Substitutions in a minibinder against ArsD

We start from a helical minibinder of 64 residues that rests its N-terminal loop and its first two helices against the target, the arsenite efflux transporter metallochaperone ArsD from Macrococcus. Every structure and binding effect here is computed, not measured.

Target sequence: MVEIKIFEPAMCCSSGVCGPSPDQELIRVNGDIEKMKQNGIKVLRYNLSSAPNAFVRHKEIMELIKTKGEKVMPITVINDEIVKTGSYMTSDEVMDIIVVHDLQSNCCAPGDHCC

Starting design: SVPITPRFLDYLAIHREEAERFGLSDRQRRRALRGLLAVIEERPDMTADELRAAIARHARRVLQ

Folding the sequences together gives this model.
């Protein structure tokens, strides 16, 4: 099962439409996250403003922020592996993960050749 | 199954690039990727050149 955790910097809200102008990157990211969820991928988002305890519980993330600064966020973790820092995954990367998840989830019986 | 690591994401980016160069359709890209995942599972530390060669082999197969 693929589980994705996204550690985000302090922000008013994650929707991208809370301020005086839309944040197009957040709007795109929200759509990509929804696509992942619709394809059976567990996605958890932790915002430093609203979920500081999640950061405290993830010592590797806290260490990274302390050593590289706030700019290291957003941080994307997939099954305990840090795979992206400093930016969100691109839509191409998200679609790659969805396709790989689908291909590896649709495996046949043990020892089969369709995996 | 292949774990999703930064190296694996790099492999997928190379696959996307090569699939476009070969003119693969979406269905062909999925078939080529399925073959590639099996190779990556057995050789998770391939160089970029080795990976491109593997992609070329799988792309030629699906273009038949």
């Amino acid at each position: 099962m693929v589980e994705i955790k996204i550690f985000e910097p302090a922000m008013c809200c994650s929707s991208g439409v809370c301020g005086p102008s839309p944040d197009q990157e957040l709007i795109r990211v929200n759509g990509d996250i929804e696509k992942m969820k619709q394809n059976g991928i567990k996605v958890l988002r932790y915002n430093l403003s609203s979920a500081p305890n999640a950061f405290v519980r993830h010592k590797e993330i806290m260490e990274l922020i302390k050593t590289k600064g706030e700019k290291v966020m957003p941080i994307t973790v997939i099954n305990d592996e840090i795979v992206k820092t400093g930016s969100y995954m691109t839509s191409d990367e998200v679609m790659d993960i969805i396709v790989v998840h689908d291909l590896q989830s649709n495996c046949c019986a043990p020892g089969d050749h369709c995996c | 199954s292949v774990p999703i690591t930064p190296r694996f994401l790099d492999y997928l980016a190379i696959h996307r690039e090569e699939a476009e160069r070969f003119g693969l359709s979406d269905r062909q890209r999925r078939r080529a990727l399925r073959g590639l995942l099996a190779v990556i599972e057995e050789r998770p530390d391939m160089t970029a050149d080795e990976l491109r060669a593997a992609i070329a082999r799988h792309a030629r197969r699906v273009l038949q």

Residues numbered above 64 belong to the target, and lower numbers to the binder unless stated otherwise. In the binder's loop, S1 and V2 meet Q104, I4 lies against the target's V2 and I78, and T5 leans on E81. Along the first helix, P6, F8, L9 and L12 cover a largely hydrophobic surface that includes V83, I97 and V100, while R16 forms a salt bridge with D96. The second helix pairs R30 with D102 and sets L33 and L37 against L103.

We compare each design with the template, meaning the best design so far, beginning with this one.

1. We begin with T5→N in the loop, where threonine rests on E81. The substitution is predicted to be tolerated. Asparagine only grazes E81 and V83, and the loop loses its hold on Q104, but new contacts such as F8 with I97 may compensate. The template stays as it is.

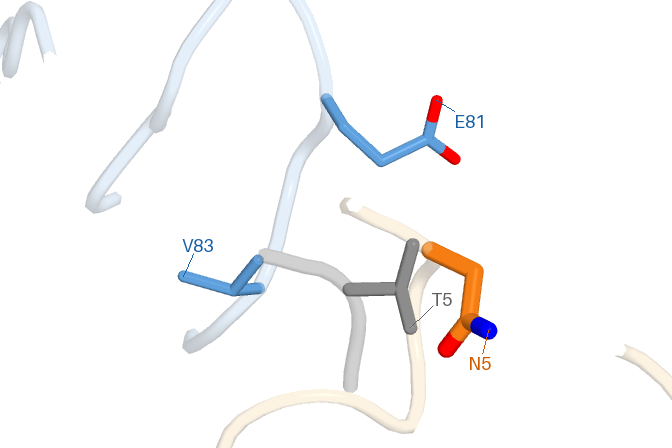
T5→N near E81 and V83, with the old side chain in gray, the new one in orange and target residues in blue. In every panel, a dashed line is a polar contact in that particular model; the discussion ignores those that don't recur across predictions.

2. In the first helix, R16→K replaces the arginine that lies against D92 and pairs with D96. Predicted binding is reduced. Lysine keeps the salt bridge to D96 but leaves D92, and L9 and L12 lose contacts too. Positive charge alone seems insufficient, perhaps because arginine's broader, longer-reaching tip spans these aspartates better.

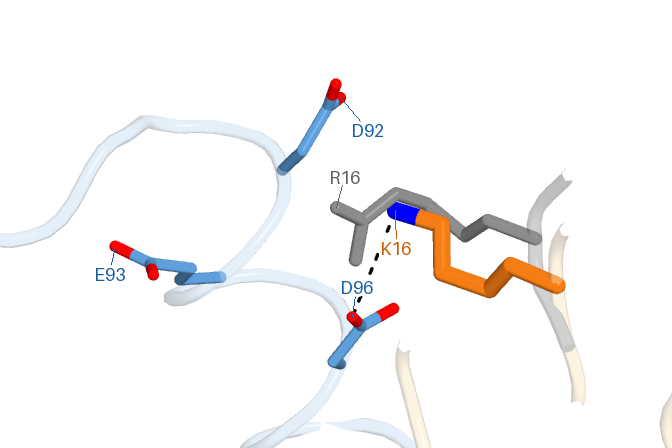
R16→K with the target's D92, E93 and D96.

3. T5→S removes a methyl group from the threonine beside E81. Predicted binding is essentially unchanged, and we keep threonine. Serine makes only glancing contact with E81 and V83, a loss possibly offset as the binder's V2 settles against V100 and Q104.

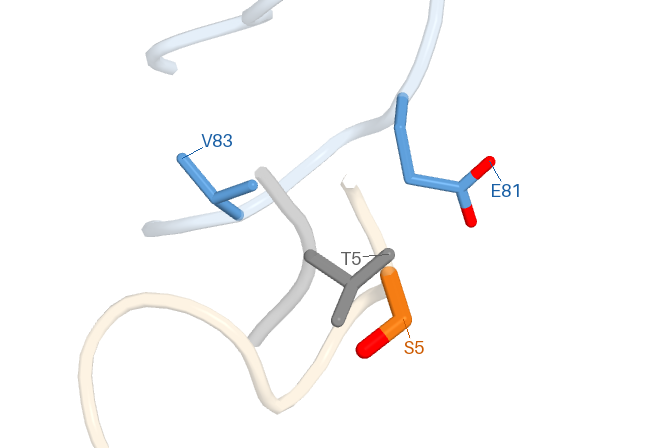
T5→S beside the target's E81 and V83.

4. At the N-terminus, S1→Q lengthens a residue that touches Q104. The calculation shows no clear preference, so serine stays. Glutamine adds a hydrogen bond to the backbone of Q104, but at a presumably mobile chain end, in competition with water, that bond may be worth little.

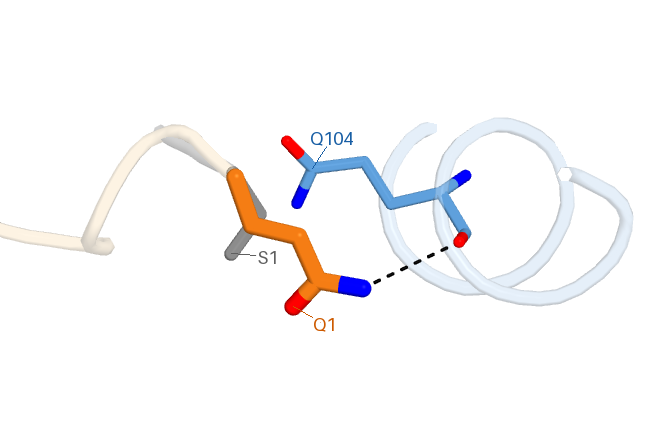
S1→Q with the target's Q104.

5. In the second helix, R34→I replaces an arginine that just brushes L103. This is predicted to be tolerated, without enough benefit to change the template. Isoleucine fits against L103 and C114, while contacts in the binder's loop reshuffle, so gains and losses may cancel.

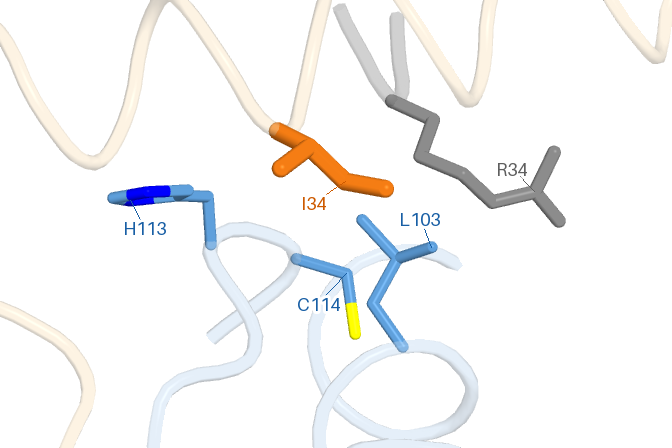
R34→I with the target's L103, H113 and C114.

6. I4→W puts a large aromatic side chain where isoleucine touches the target's V2 and I78. The result is a predicted gain. Tryptophan keeps those partners and extends to I97 and V100. Covering more of this hydrophobic patch probably outweighs the loss of the loop's Q104 contacts and of L9's contact with I97. This design becomes the template.

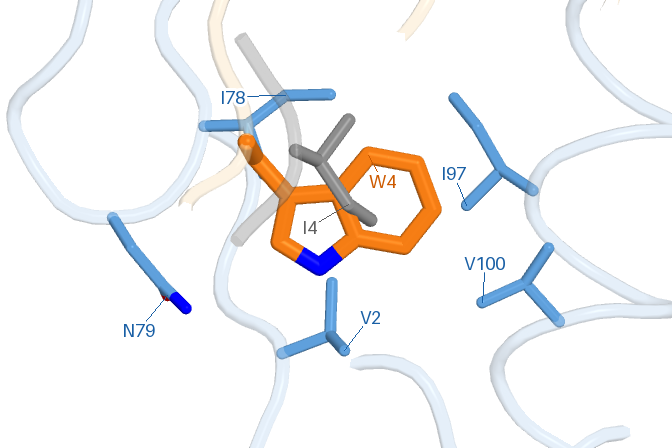
I4→W among the target's V2, I78, N79, I97 and V100.

7. With W4 in place, T5→S again trims the threonine on E81. Here it is disfavored by the calculation. Serine only skims I82 and V83, W4 picks up N79 and E81, and F8 comes off V100. A substitution that is neutral beside isoleucine thus carries a cost beside tryptophan, suggesting that the loop now depends more on threonine for its placement.

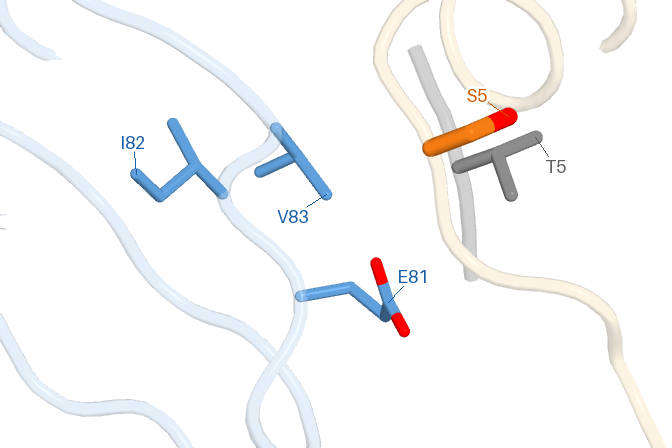
T5→S with the target's E81, I82 and V83.

8. A13→E introduces an acid into the first helix, where alanine scarcely reaches D96. We see a predicted loss. Glutamate is just as marginal a contact, so packing offers no explanation, although repulsion from the negatively charged D96 is plausible.

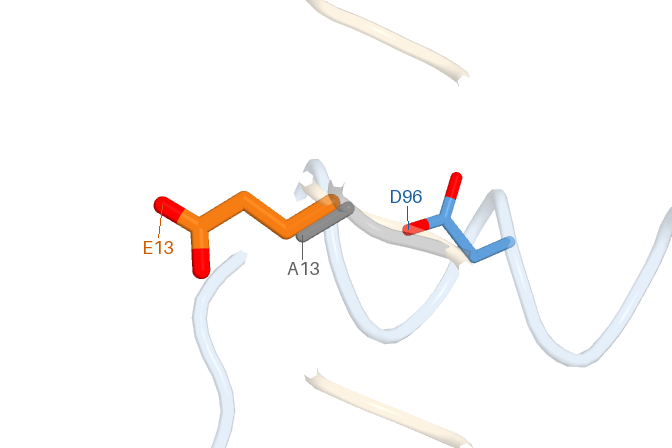
A13→E near the target's D96.

9. P3→R replaces a loop proline that has no lasting contact with the target. This is predicted to be advantageous. Arginine forms a salt bridge with E81 while the other contacts hold, so the benefit likely comes from giving that acid an oppositely charged partner. The template now carries both R3 and W4.

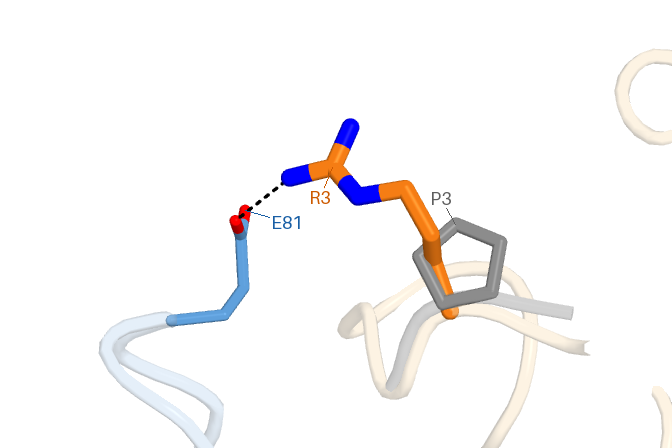
P3→R with the target's E81.

10. D45→N removes a negative charge in a later loop, away from the interface. Predicted binding is unchanged. Asparagine finds no partner on the target either, which probably explains the indifference, and the template keeps aspartate.

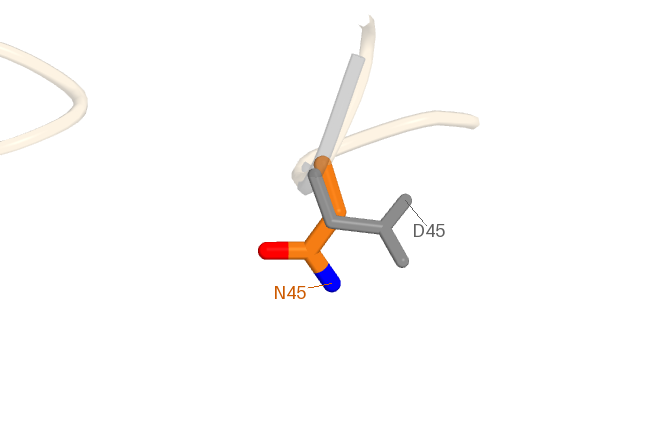
D45→N, with no target residue close enough to show.

11. T5→H places an imidazole ring where threonine meets E81. The substitution is predicted to be damaging. Histidine hardly engages E81 or V83, and although the binder's V2 regains its hydrogen bond to Q104, R3 loses its salt bridge, P6 leaves V83 and F8 leaves V100. The ring appears to unsettle the surrounding segment.

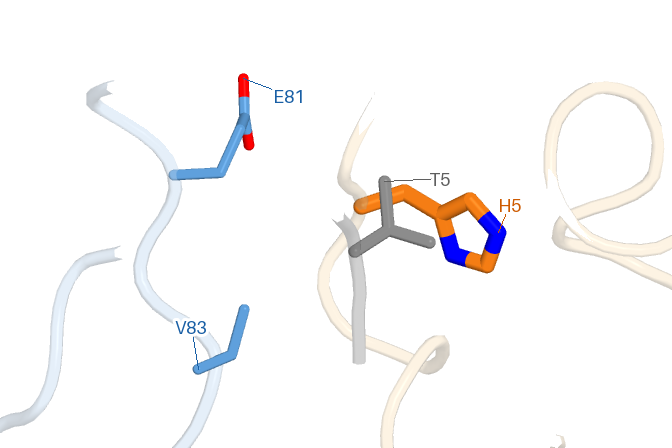
T5→H near the target's E81 and V83.

12. In the second helix, R30→M exchanges an arginine that pairs with D102 and lies along L103 for an uncharged chain. The calculation disfavors it. Methionine touches V99 and L103, but the salt bridge disappears, as does a contact that L37 makes with V100 in this template. Hydrophobic packing apparently cannot replace the charge pair.

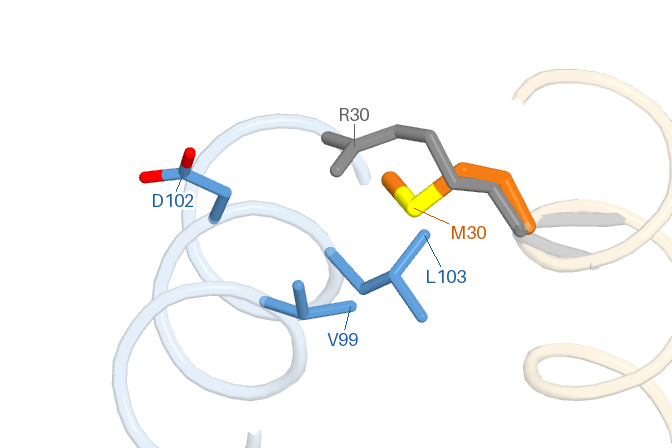
R30→M with the target's V99, D102 and L103.

13. L9→F enlarges a first-helix leucine that sits on V83. Predicted binding is reduced. Phenylalanine actually reaches more of the target, touching I78, V83, M89, E93 and I97, while T5 loses E81. The contacts do not readily explain this result, though the rigid ring may crowd the site.

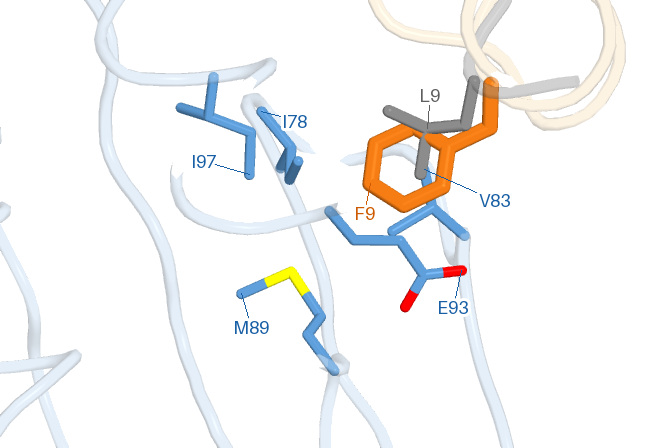
L9→F among the target's I78, V83, M89, E93 and I97.

14. The binder's V2→Q puts a polar side chain in place of a valine at the fringe of Q104. This brings a predicted loss. Glutamine remains just as peripheral and no other contact changes, which leaves the cause unclear.

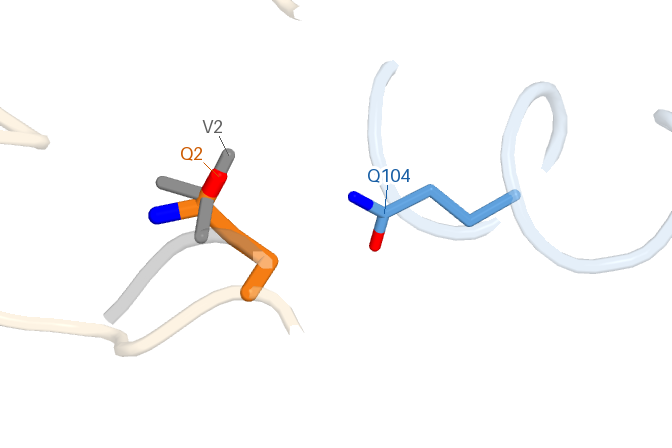
The binder's V2→Q beside the target's Q104.

15. R16→Y substitutes an aromatic ring for the arginine, which in this template forms salt bridges with D92 and D96. The predicted loss is large. Tyrosine only brushes D96, and T5 slips off E81. Together with the milder cost of lysine, this suggests that the acidic patch needs a positive charge and is best served by arginine's shape.

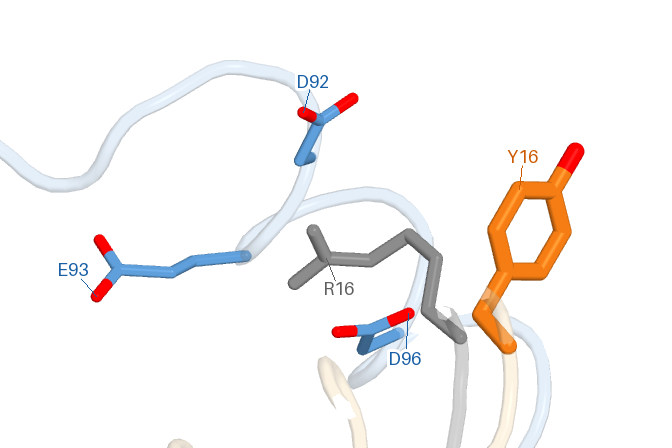
R16→Y with the target's D92, E93 and D96.

16. T5→R brings a long, positive side chain to the threonine's place against E81. It is strongly disfavored by the calculation. Arginine lies against E81 and I82 without forming a salt bridge, P6 loses V83, and L9 picks up K84 and M89. As with histidine, bulk here may disturb how the first helix sits. A nearby acid does not guarantee a charge pair.

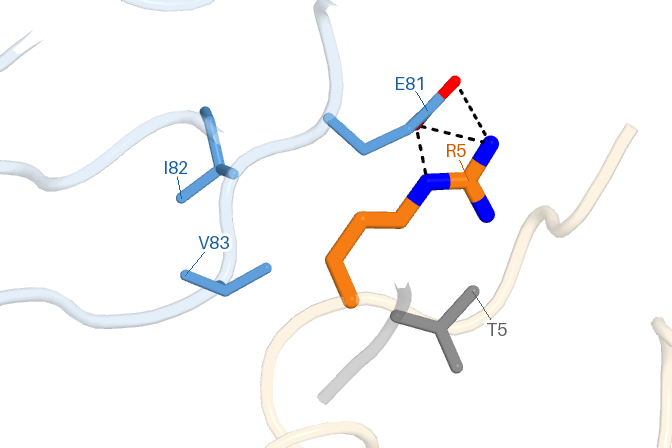
T5→R with the target's E81, I82 and V83.

17. W4→F shrinks the aromatic group that covers the target's V2, I78, I97 and V100. Predicted binding is reduced. Phenylalanine touches the same residues, so the difference is not in its partners. The larger indole may simply fill the patch more completely than either phenylalanine or isoleucine.

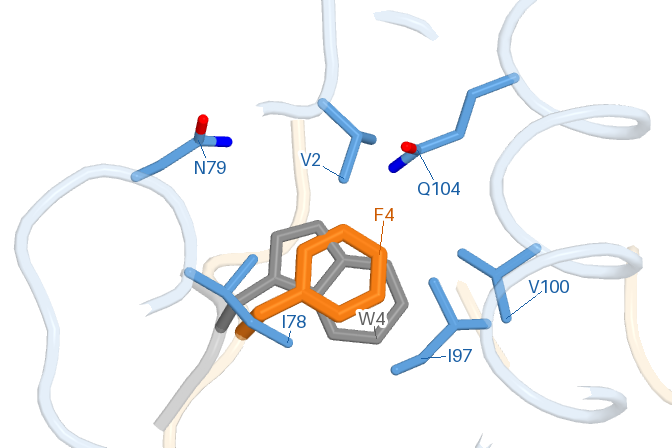
W4→F among the target's V2, I78, N79, I97, V100 and Q104.

18. In the first helix, F8→R puts a charge where phenylalanine rests on V100. This is predicted to be severely damaging. Arginine makes no stable contact, and W4 loses touch with the target's V2. The phenyl ring probably both covers nonpolar surface and helps support the tryptophan.

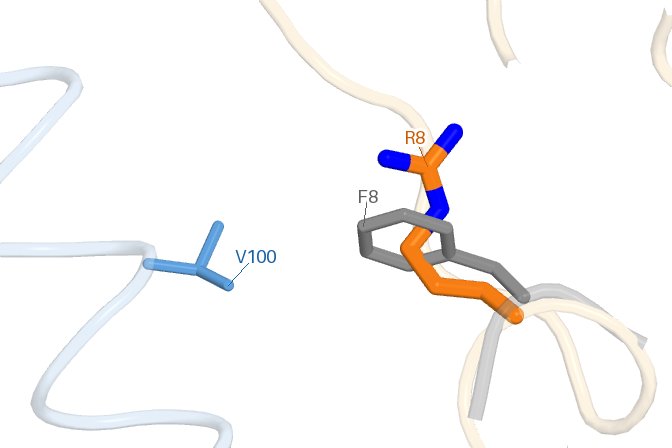
F8→R near the target's V100.

19. R34→M replaces the second-helix arginine, now in light contact with L103 and C107. The outcome is a predicted loss. Methionine settles against L103 and H113, and the contacts give no clear reason for the cost. As with isoleucine on the earlier template, extra packing here brings no predicted benefit.

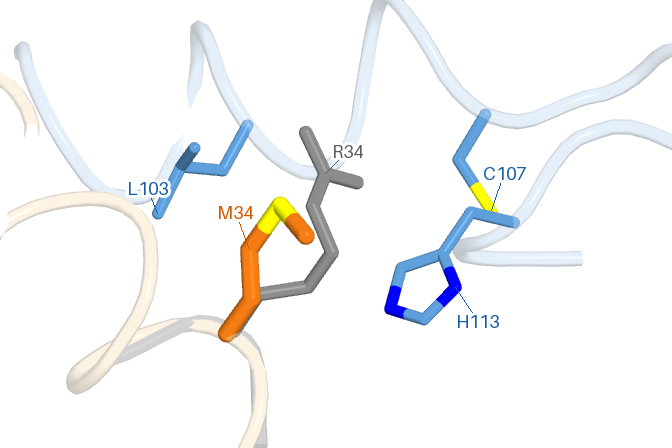
R34→M with the target's L103, C107 and H113.

The best design overall is design 9, which combines I4→W with P3→R. Its predicted binding is greatly improved over the start, and its interface is modelled with confidence.

Final design: SVRWTPRFLDYLAIHREEAERFGLSDRQRRRALRGLLAVIEERPDMTADELRAAIARHARRVLQ

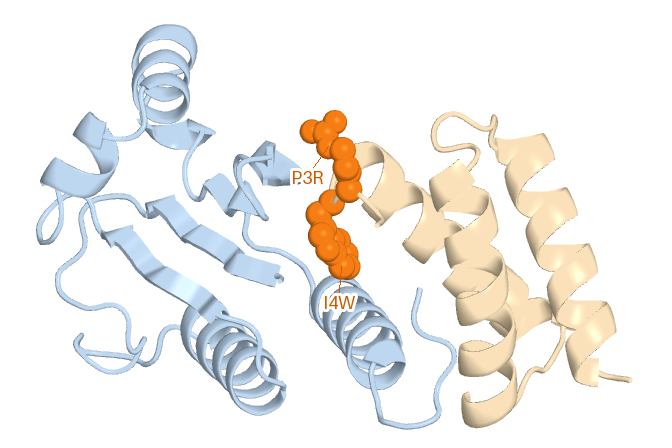
The whole final complex, with the target in pale blue, the binder in pale orange and the substituted side chains R3 and W4 as orange spheres.

So what does this target want from a binder? The predictions favor a hydrophobic center with arginines placed against the surrounding acids. Tryptophan is the preferred residue among those tried at position 4, covering the target's V2, I78, I97 and V100. Beside it, the calculation favors phenylalanine at position 8 on V100 and leucine at position 9 on V83. P6, L12, L33 and L37 complete the modelled nonpolar surface, though no design tests them. Around this center, R3 pairs with E81, R16 with D92 and D96, and R30 with D102. Position 5 is best left as a compact threonine, since every replacement tried with W4 present is disfavored.

The predictions argue against removing the charge at position 16 or 30, or even exchanging R16 for lysine. They also disfavor arginine at position 8, glutamate at position 13 near D96, glutamine at the binder's position 2, and added bulk at position 5 or 9. Extra contacts alone, as at positions 1, 9 and 34, are not enough: the favored substitutions match the local chemistry of the target while preserving the hydrophobic center and the existing salt bridges.